Engineer: The target is a ribonuclease P protein component from Candidatus Curtissbacteria, with this sequence: MLPSKSRLKTSFFRSESKKYKKRVWGKNIVLSFEKGSGQLKAGVVVSKKIAALATRRNRIKRMIYESLRGYQDKLNGDLVIIVKEDLADLKKAEVEKILQPLLKKLI

The starting binder is a nanobody, numbered sequentially along its chain: DVQLQASGGGSVQAGGSLRLSCVASQNISRMSSVGWYRQVPGSQRERVALIIRDFPAYAGSVEGRFTISRDNAKNSIYLQMNNLKPEDSAVYYCRARRGRDYWGQGTQVTVSS

Predicted structure:
């Protein structure tokens, strides 16, 4: 009697509290995704510690935002993309190779 | 204040192999990126290969033939060049970046048909 009640209530509560938030850890990029009912909203974080020059930070952000163009129909919620290394010397296609495996884990 | 010494260039026939080495005066594990660039006279220096953390990236013209690697214990960056073509002839420069770029003096690679 008591174990049956505890299992269902505990499992249900724990499962629901984790369903709306997910993190994906890559070595160059970390994703934080909070599932919601709205269209995808994305933000890219590139700190001055990662790239001191604004031109480099802006280039990294542009490449990442361009890499999200196929995911607007596949993700609903708020996505924060945290850049952990200076990617400004990469081409967009190479940034896509880093980002796409991580994004697929959110679908 | 980071000094890079490149070596391993030379003359080879098409289809041959060379291994470039670059030794750094400081710990390369602290660099945000390490890599190799090349320059033909009259042209801009172009990226050949680089490593950012554990991600290697290659120019399309060398992908599948060249392999970049590093050995943090030896403060060394390598470029294994296989199936060399005359178009690969250039001065090859190693590069390390942390906030700014540091360049080696270059090593000549000449590939004859």
């Amino acid at each position: 009697m008591l174990p049956s009640k505890s299992r269902l209530k505990t499992s249900f509560f724990r499962s629901e509290s984790k369903k709306y938030k997910k993190r994906v850890w890559g070595k160059n990029i970390v994703l934080s995704f909070e599932k919601g009912s709205g269209q995808l909203k994305a933000g890219v974080v590139v700190s001055k510690k990662i790239a001191a020059l604004a031109t480099r930070r802006n280039r990294i952000k542009r490449m990442i935002y361009e890499s999200l163009r196929g995911y607007q129909d596949k993700l609903n919620g708020d996505l924060v993309i945290i850049v952990k290394e200076d990617l400004a010397d990469l081409k967009k296609a190479e940034v896509e190779k880093i980002l796409q495996p991580l994004l697929k884990k959110l679908i | 204040d980071v000094q890079l010494q490149a070596s391993g260039g030379g003359s080879v026939q098409a289809g041959g192999s060379l291994r470039l080495s670059c030794v750094a005066s400081q710990n390369i594990s602290r660099m945000s990126s390490v890599g190799w660039y090349r320059q033909v006279p009259g042209s801009q220096r172009e990226r050949v290969a680089l490593i950012i953390r554990d991600f290697p990236a290659y120019a399309g013209s060398v992908e599948g033939r060249f392999t970049i690697s590093r050995d943090n214990a030896k403060n060394s960056i390598y470029l294994q060049m296989n199936n060399l073509k005359p178009e690969d002839s250039a001065v090859y420069y190693c590069r390390a970046r942390r906030g700014r770029d540091y360049w080696g003096q270059g090593t000549q690679v000449t590939v004859s048909s």

Where do they meet?

Analyst: Every structure and outcome here comes from computational prediction, not from measurement. The target offers loop residues Lys27, Glu85, Asp86, Leu87, Asp89 and Leu90, and helical residues Arg56, Glu94, Lys97 and Ile98. The binder's CDR2 covers the hydrophobic ones and pairs with nearby charges. Its CDR3 arginines reach target Asp86 and Asp89, while framework Arg47 and Glu63 pair with target Glu94 and Lys97.

Engineer: The first round makes the binder substitution Leu50Thr, in CDR2. What happens?

Analyst: It is expected to reduce affinity greatly. Leu50 only grazes target Asp89 and Leu90, yet with threonine no reliable binding arrangement emerges. Such light contact doesn't explain the loss, though a smaller, polar side chain may support the loop less well.

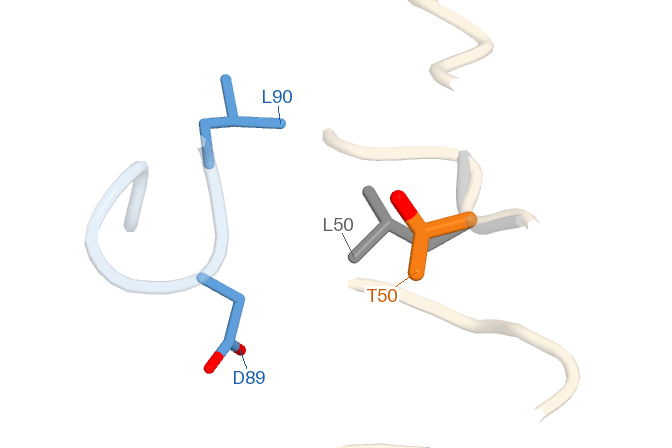
Leu50Thr near target Asp89 and Leu90, with the variant laid onto the earlier pose, the old side chain gray, the new one orange and target residues blue. Throughout, dashed lines are the polar contacts of just the one model drawn; the description keeps to bonds found in a majority of the models.

Engineer: What about Arg95Lys in CDR3?

Analyst: Predicted binding is essentially unchanged. Lysine keeps the salt bridge to target Asp89 and avoids the close approach to the positive target Arg56, but binder Asp101 now lies near the similarly charged Asp89. Either basic side chain seems to serve. The starting design remains the current lead.

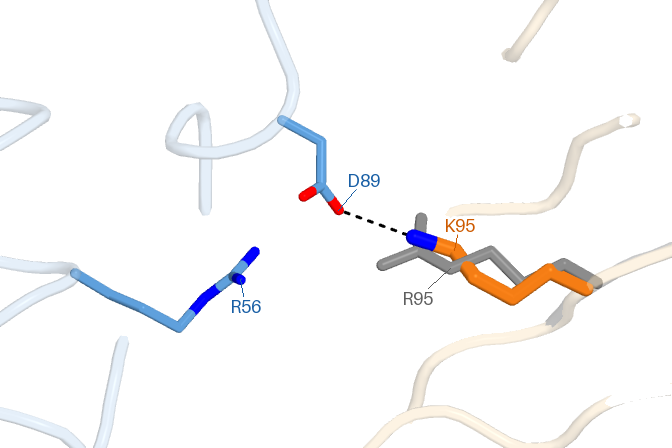
Arg95Lys beside target Arg56 and Asp89.

Engineer: And Asp54Tyr, in CDR2?

Analyst: That is predicted to be deleterious. Tyrosine still lies against target Lys27 but cannot form aspartate's salt bridge, and neighbouring Phe55 loses touch with target Lys97. The bulky ring may disturb how the loop sits, so Asp54 stays.

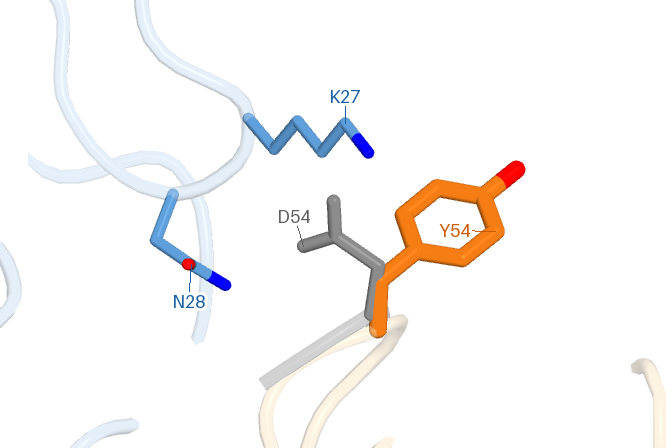
Asp54Tyr with target Lys27 and Asn28.

Engineer: How does Arg97Tyr in CDR3 fare?

Analyst: It is expected to enhance affinity, and becomes the current lead. The arginine has a salt bridge to target Asp86 but presses against target Arg56, positive against positive. Tyrosine keeps that packing and hydrogen bonds to Arg56, which plausibly outweighs the lost bridge. Binder Ser32 also gains a hydrogen bond to target Glu85, and the Ile52 backbone gains one to target Asn28.

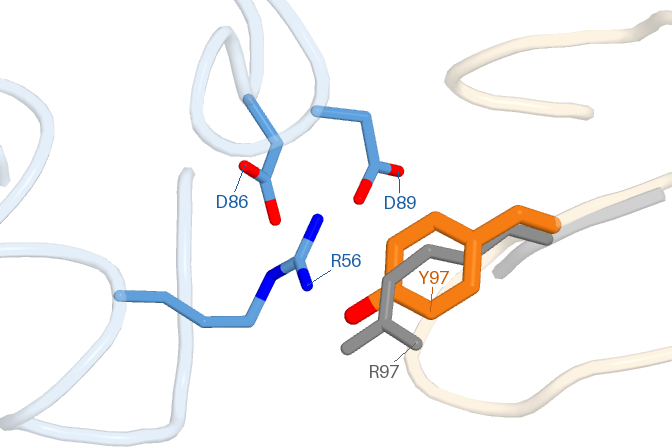
Arg97Tyr among target Arg56, Asp86 and Asp89.

Engineer: Suppose Leu50Met and Asp54Glu go in together.

Analyst: The variant is predicted to bind far more weakly and is set aside. Neither longer side chain holds a lasting contact, and the binder shifts. CDR1 picks up contacts with target Lys27 and Glu85, but binder Arg47 loses its hold on target Asp89 and Glu94, and the backbone bond to target Asn28 goes. Neither substitution can be blamed alone.

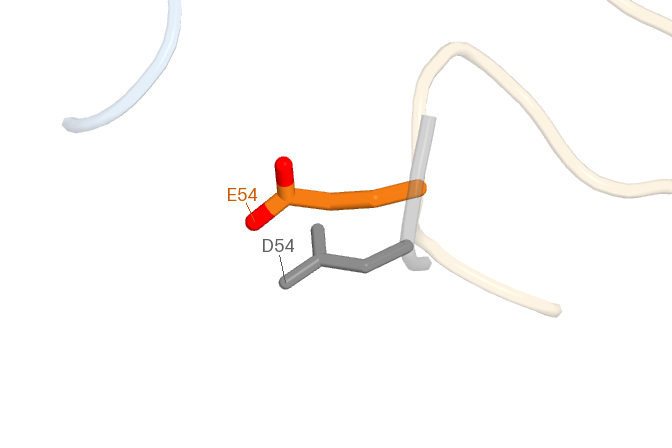
Asp54Glu, with the old binder laid onto the new pose and no target residue close enough to draw.

Engineer: What does Tyr58Asp do in CDR2?

Analyst: Predicted binding is sharply reduced, so the current lead stands. Tyr58 just brushes target Glu94, and aspartate puts a negative charge next to that carboxylate, where repulsion is likely. Binder Leu50 settles against target Asp89, but Ser32 loses its bond to target Glu85, and Ile52 and Arg53 lose their contacts with target Asn28.

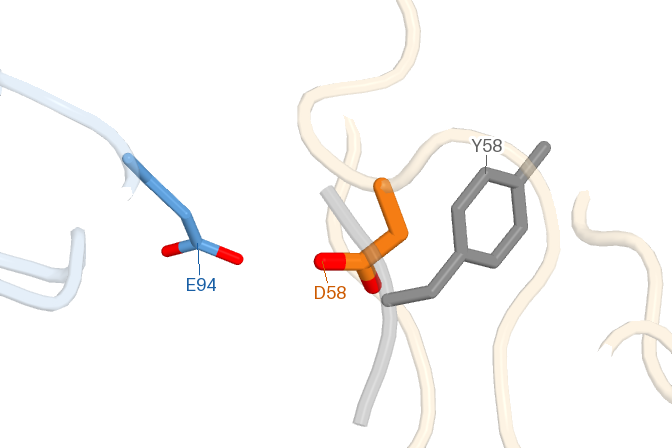
Tyr58Asp next to target Glu94.

Engineer: And Phe55Ser, in the same loop?

Analyst: It is predicted to diminish binding severely and is dropped. The phenyl ring rests on target Leu90, Glu94, Lys97 and Ile98, whereas serine only skims target Lys27 and Asn28. Those same Ser32, Ile52 and Arg53 contacts disappear too. The ring probably anchors CDR2 by covering nonpolar surface that serine leaves exposed.

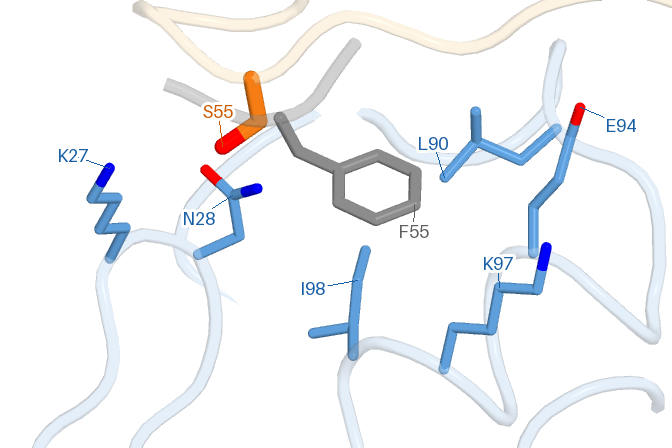
Phe55Ser with target Lys27, Asn28, Leu90, Glu94, Lys97 and Ile98.

Engineer: What comes of pairing Arg53Leu with Phe55Lys?

Analyst: The pair is predicted to be strongly deleterious and is not kept. Arg53 lies against target Asn28 and Glu85 and forms a salt bridge with the latter, which leucine cannot do. Lysine puts a charge where the ring covers hydrophobic residues. No dependable complex is modelled, and either change could be responsible.

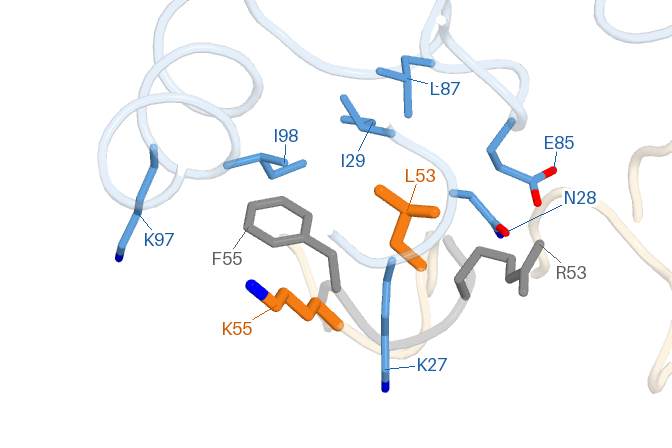
Arg53Leu and Phe55Lys with target Lys27, Asn28, Ile29, Glu85, Leu87, Lys97 and Ile98.

Engineer: Over in CDR1, what about Arg30Ser?

Analyst: That is predicted to be neutral, and Arg30 stays. Neither side chain engages the target consistently, so there is apparently little to lose or gain.

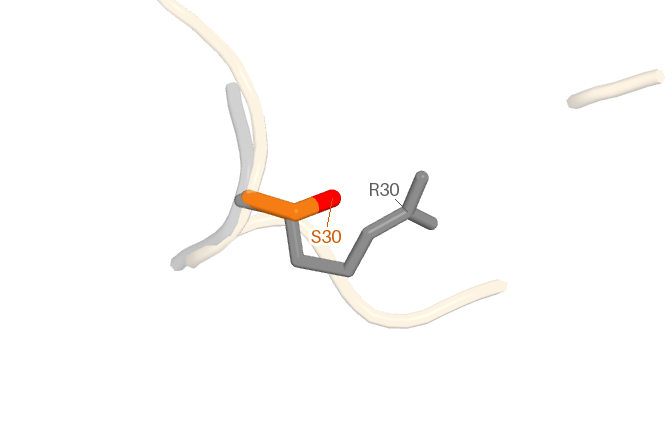
Arg30Ser, with no target residue near enough to draw.

Engineer: Back in CDR2, how does Ile52Tyr do?

Analyst: It is expected to reduce affinity drastically, leaving the current lead in place. Ile52 nestles against target Glu85, Leu87 and Leu90 while its backbone bonds to target Asn28. With tyrosine the binder finds no convincing position, perhaps because the ring is too large for that space.

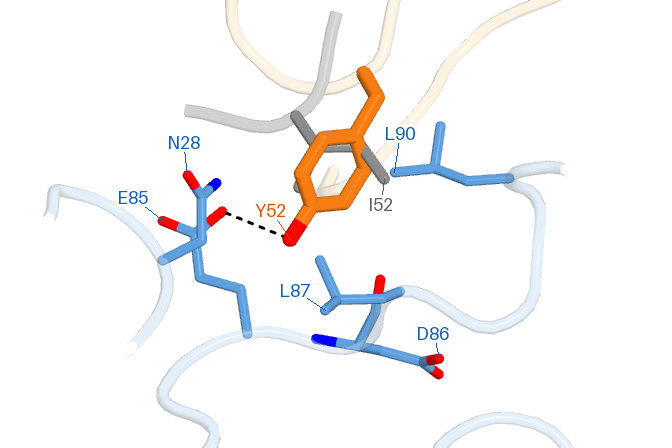
Ile52Tyr among target Asn28, Glu85, Asp86, Leu87 and Leu90.

Engineer: And Leu50Ile?

Analyst: Predicted binding is about the same, so Leu50 is retained. Isoleucine makes fuller contact with target Asp89 and Leu90, without a clear benefit. Since it branches at the same carbon as threonine, the earlier loss more likely reflects polarity or size than branching.

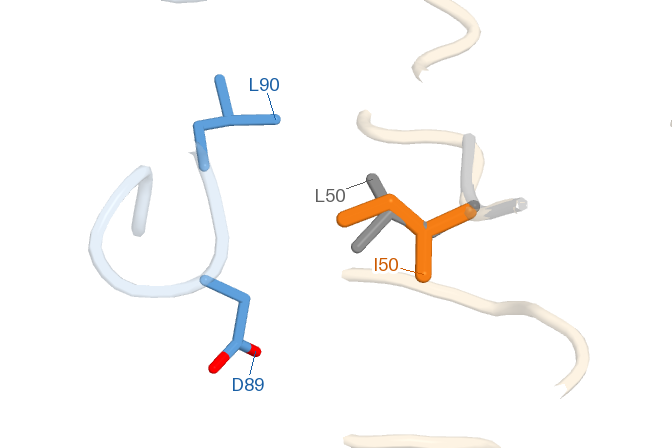
Leu50Ile beside target Asp89 and Leu90.

Engineer: What happens with Ile52Pro?

Analyst: The variant is predicted to bind much more weakly and is discarded. No trustworthy complex appears in place of isoleucine's packing and backbone bond to target Asn28. Proline has no amide hydrogen to donate and restricts the backbone, either of which could upset this part of CDR2.

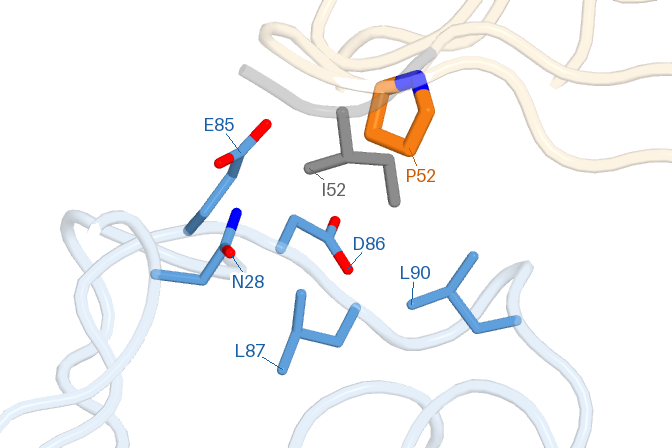
Ile52Pro with target Asn28, Glu85, Asp86, Leu87 and Leu90.

Engineer: How about Ile52Val together with Arg98Lys in CDR3?

Analyst: They are predicted to boost binding, and both enter the current lead. Valine keeps the backbone bond to target Asn28 and the packing on Glu85 and Leu90, giving up Leu87, while binder Leu50 closes on target Asp89. Binder position 98 has no persistent contact either way. A smaller residue at 52 may seat the loop better, but the credit belongs to the pair.

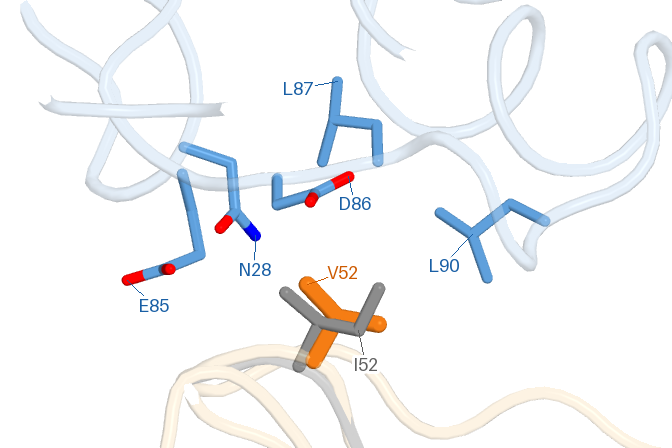
Ile52Val amid target Asn28, Glu85, Asp86, Leu87 and Leu90.

Engineer: What if Val52Ile and Tyr97Arg are combined?

Analyst: Predicted binding is reduced, so Val52 and Tyr97 stay. Isoleucine regains target Leu87. Arginine trades tyrosine's hydrogen bonds to target Arg56 and Asp86 for a salt bridge to Asp86, again crowding the positive Arg56. Binder Leu50 leaves target Asp89, and Arg53 loses bonds to the backbone of target Lys27 and Lys84. This fits the earlier preference for tyrosine, though the effects aren't separated here.

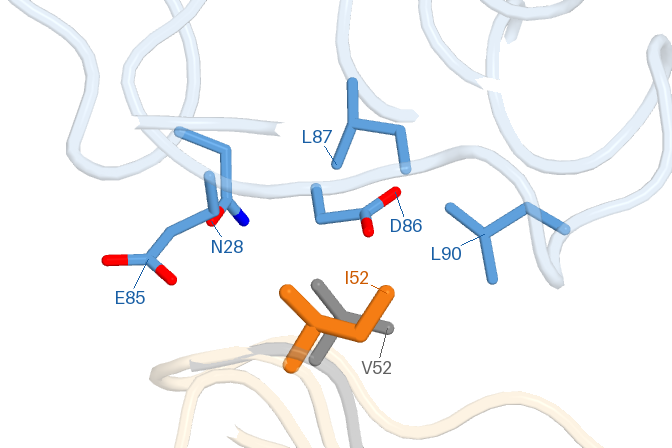
Val52Ile alongside target Asn28, Glu85, Asp86, Leu87 and Leu90.

Engineer: What does Ser29Asp in CDR1 do?

Analyst: Its predicted effect is neutral, and it isn't carried forward. Neither residue keeps in touch with the target, so the added charge seems to have no partner.

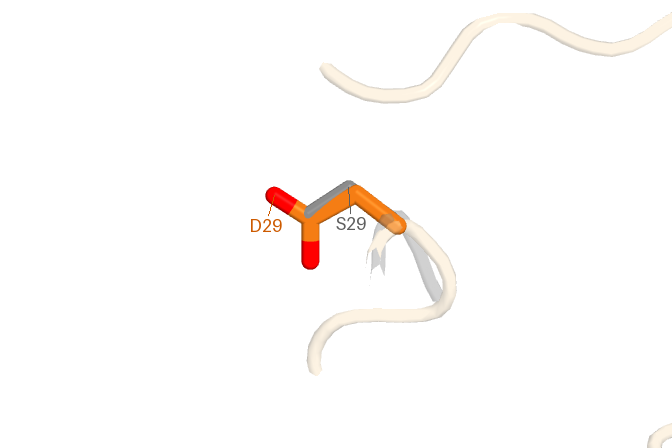
Ser29Asp, with no target residue within drawing range.

Engineer: And Asp54Thr?

Analyst: Predicted binding is effectively unchanged, and Asp54 remains. In the current lead, aspartate lies against target Lys27 and hydrogen bonds to target Asn28. Threonine keeps only the packing, and binder Arg53 loses contact with target Asn28 and the backbone of Lys27 and Lys84. Those contacts appear dispensable. Set beside tyrosine, this suggests compactness matters more than charge here.

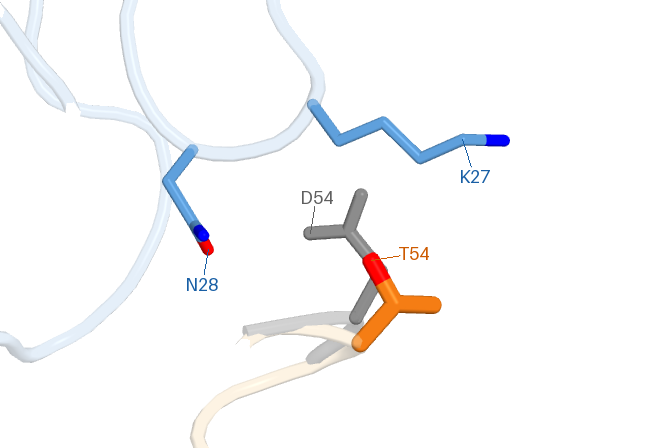
Asp54Thr next to target Lys27 and Asn28.

Engineer: What about reversing a charge with Arg30Glu?

Analyst: It is expected to leave affinity much as it is, and the current lead holds. Like arginine and serine, glutamate makes no stable target contact from this position.

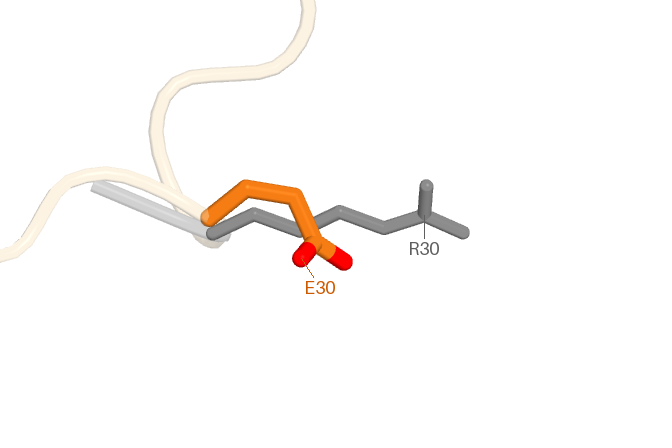
Arg30Glu, with no target residue close enough to show.

Engineer: How does Pro56Arg in CDR2 fare?

Analyst: It is predicted to be beneficial and joins the current lead. The contacts don't explain why: neither residue at binder position 56 holds onto the target, and Arg53 even loses its bond to the target Lys27 backbone. Removing proline might let the loop beside Phe55 relax, but that is conjecture.

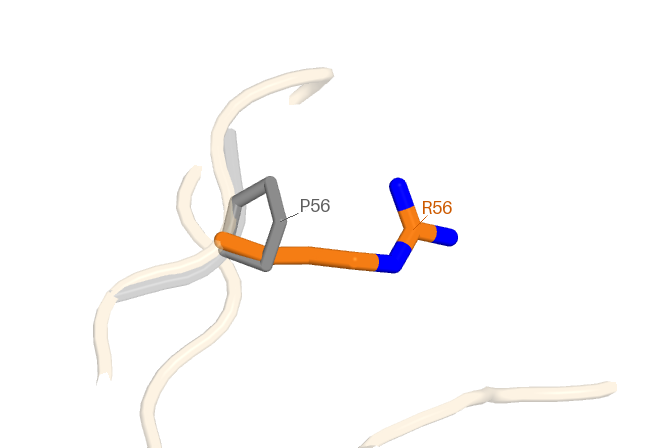
Pro56Arg, with no target residue sufficiently near to draw.

Engineer: Which design is best overall?

Analyst: The one carrying Ile52Val, Pro56Arg, Arg97Tyr and Arg98Lys. It is predicted to bind far more tightly than the start, with a confidently modelled interface. Its sequence is: DVQLQASGGGSVQAGGSLRLSCVASQNISRMSSVGWYRQVPGSQRERVALIVRDFRAYAGSVEGRFTISRDNAKNSIYLQMNNLKPEDSAVYYCRAYKGRDYWGQGTQVTVSS

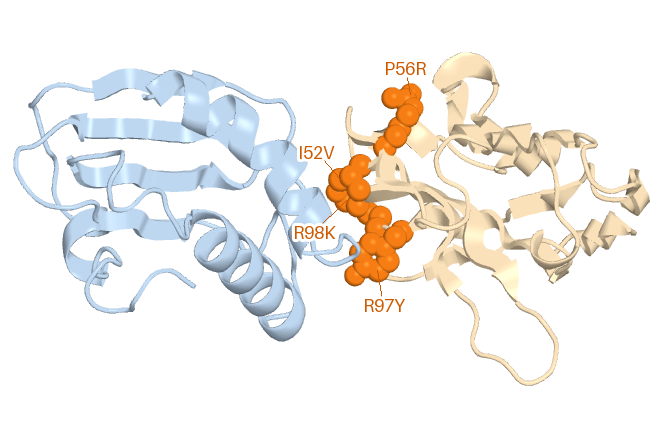
The whole final complex, with the target pale blue, the binder pale orange and side chains that differ from the start as orange spheres.

Engineer: So what does this target want from a binder?

Analyst: The predictions favor a hydrophobic CDR2 centre ringed by matched polar contacts. That means Phe55 over target Leu90 and Ile98, valine or isoleucine at 52 with its backbone bonded to target Asn28, leucine or isoleucine at 50, and a compact residue at 54. Around them, binder Arg47 pairs with target Glu94, Arg53 with target Glu85, and arginine or lysine at 95 with target Asp89. Tyrosine at binder 97 is preferred to a positive charge facing target Arg56. Arginine is favored over proline at binder 56, for unclear reasons, while CDR1 positions 29 and 30 seem tolerant.

The predictions argue against threonine at binder 50, tyrosine or proline at 52, a bulky ring at 54, loss of the ring at 55, and a negative charge at 58 beside target Glu94.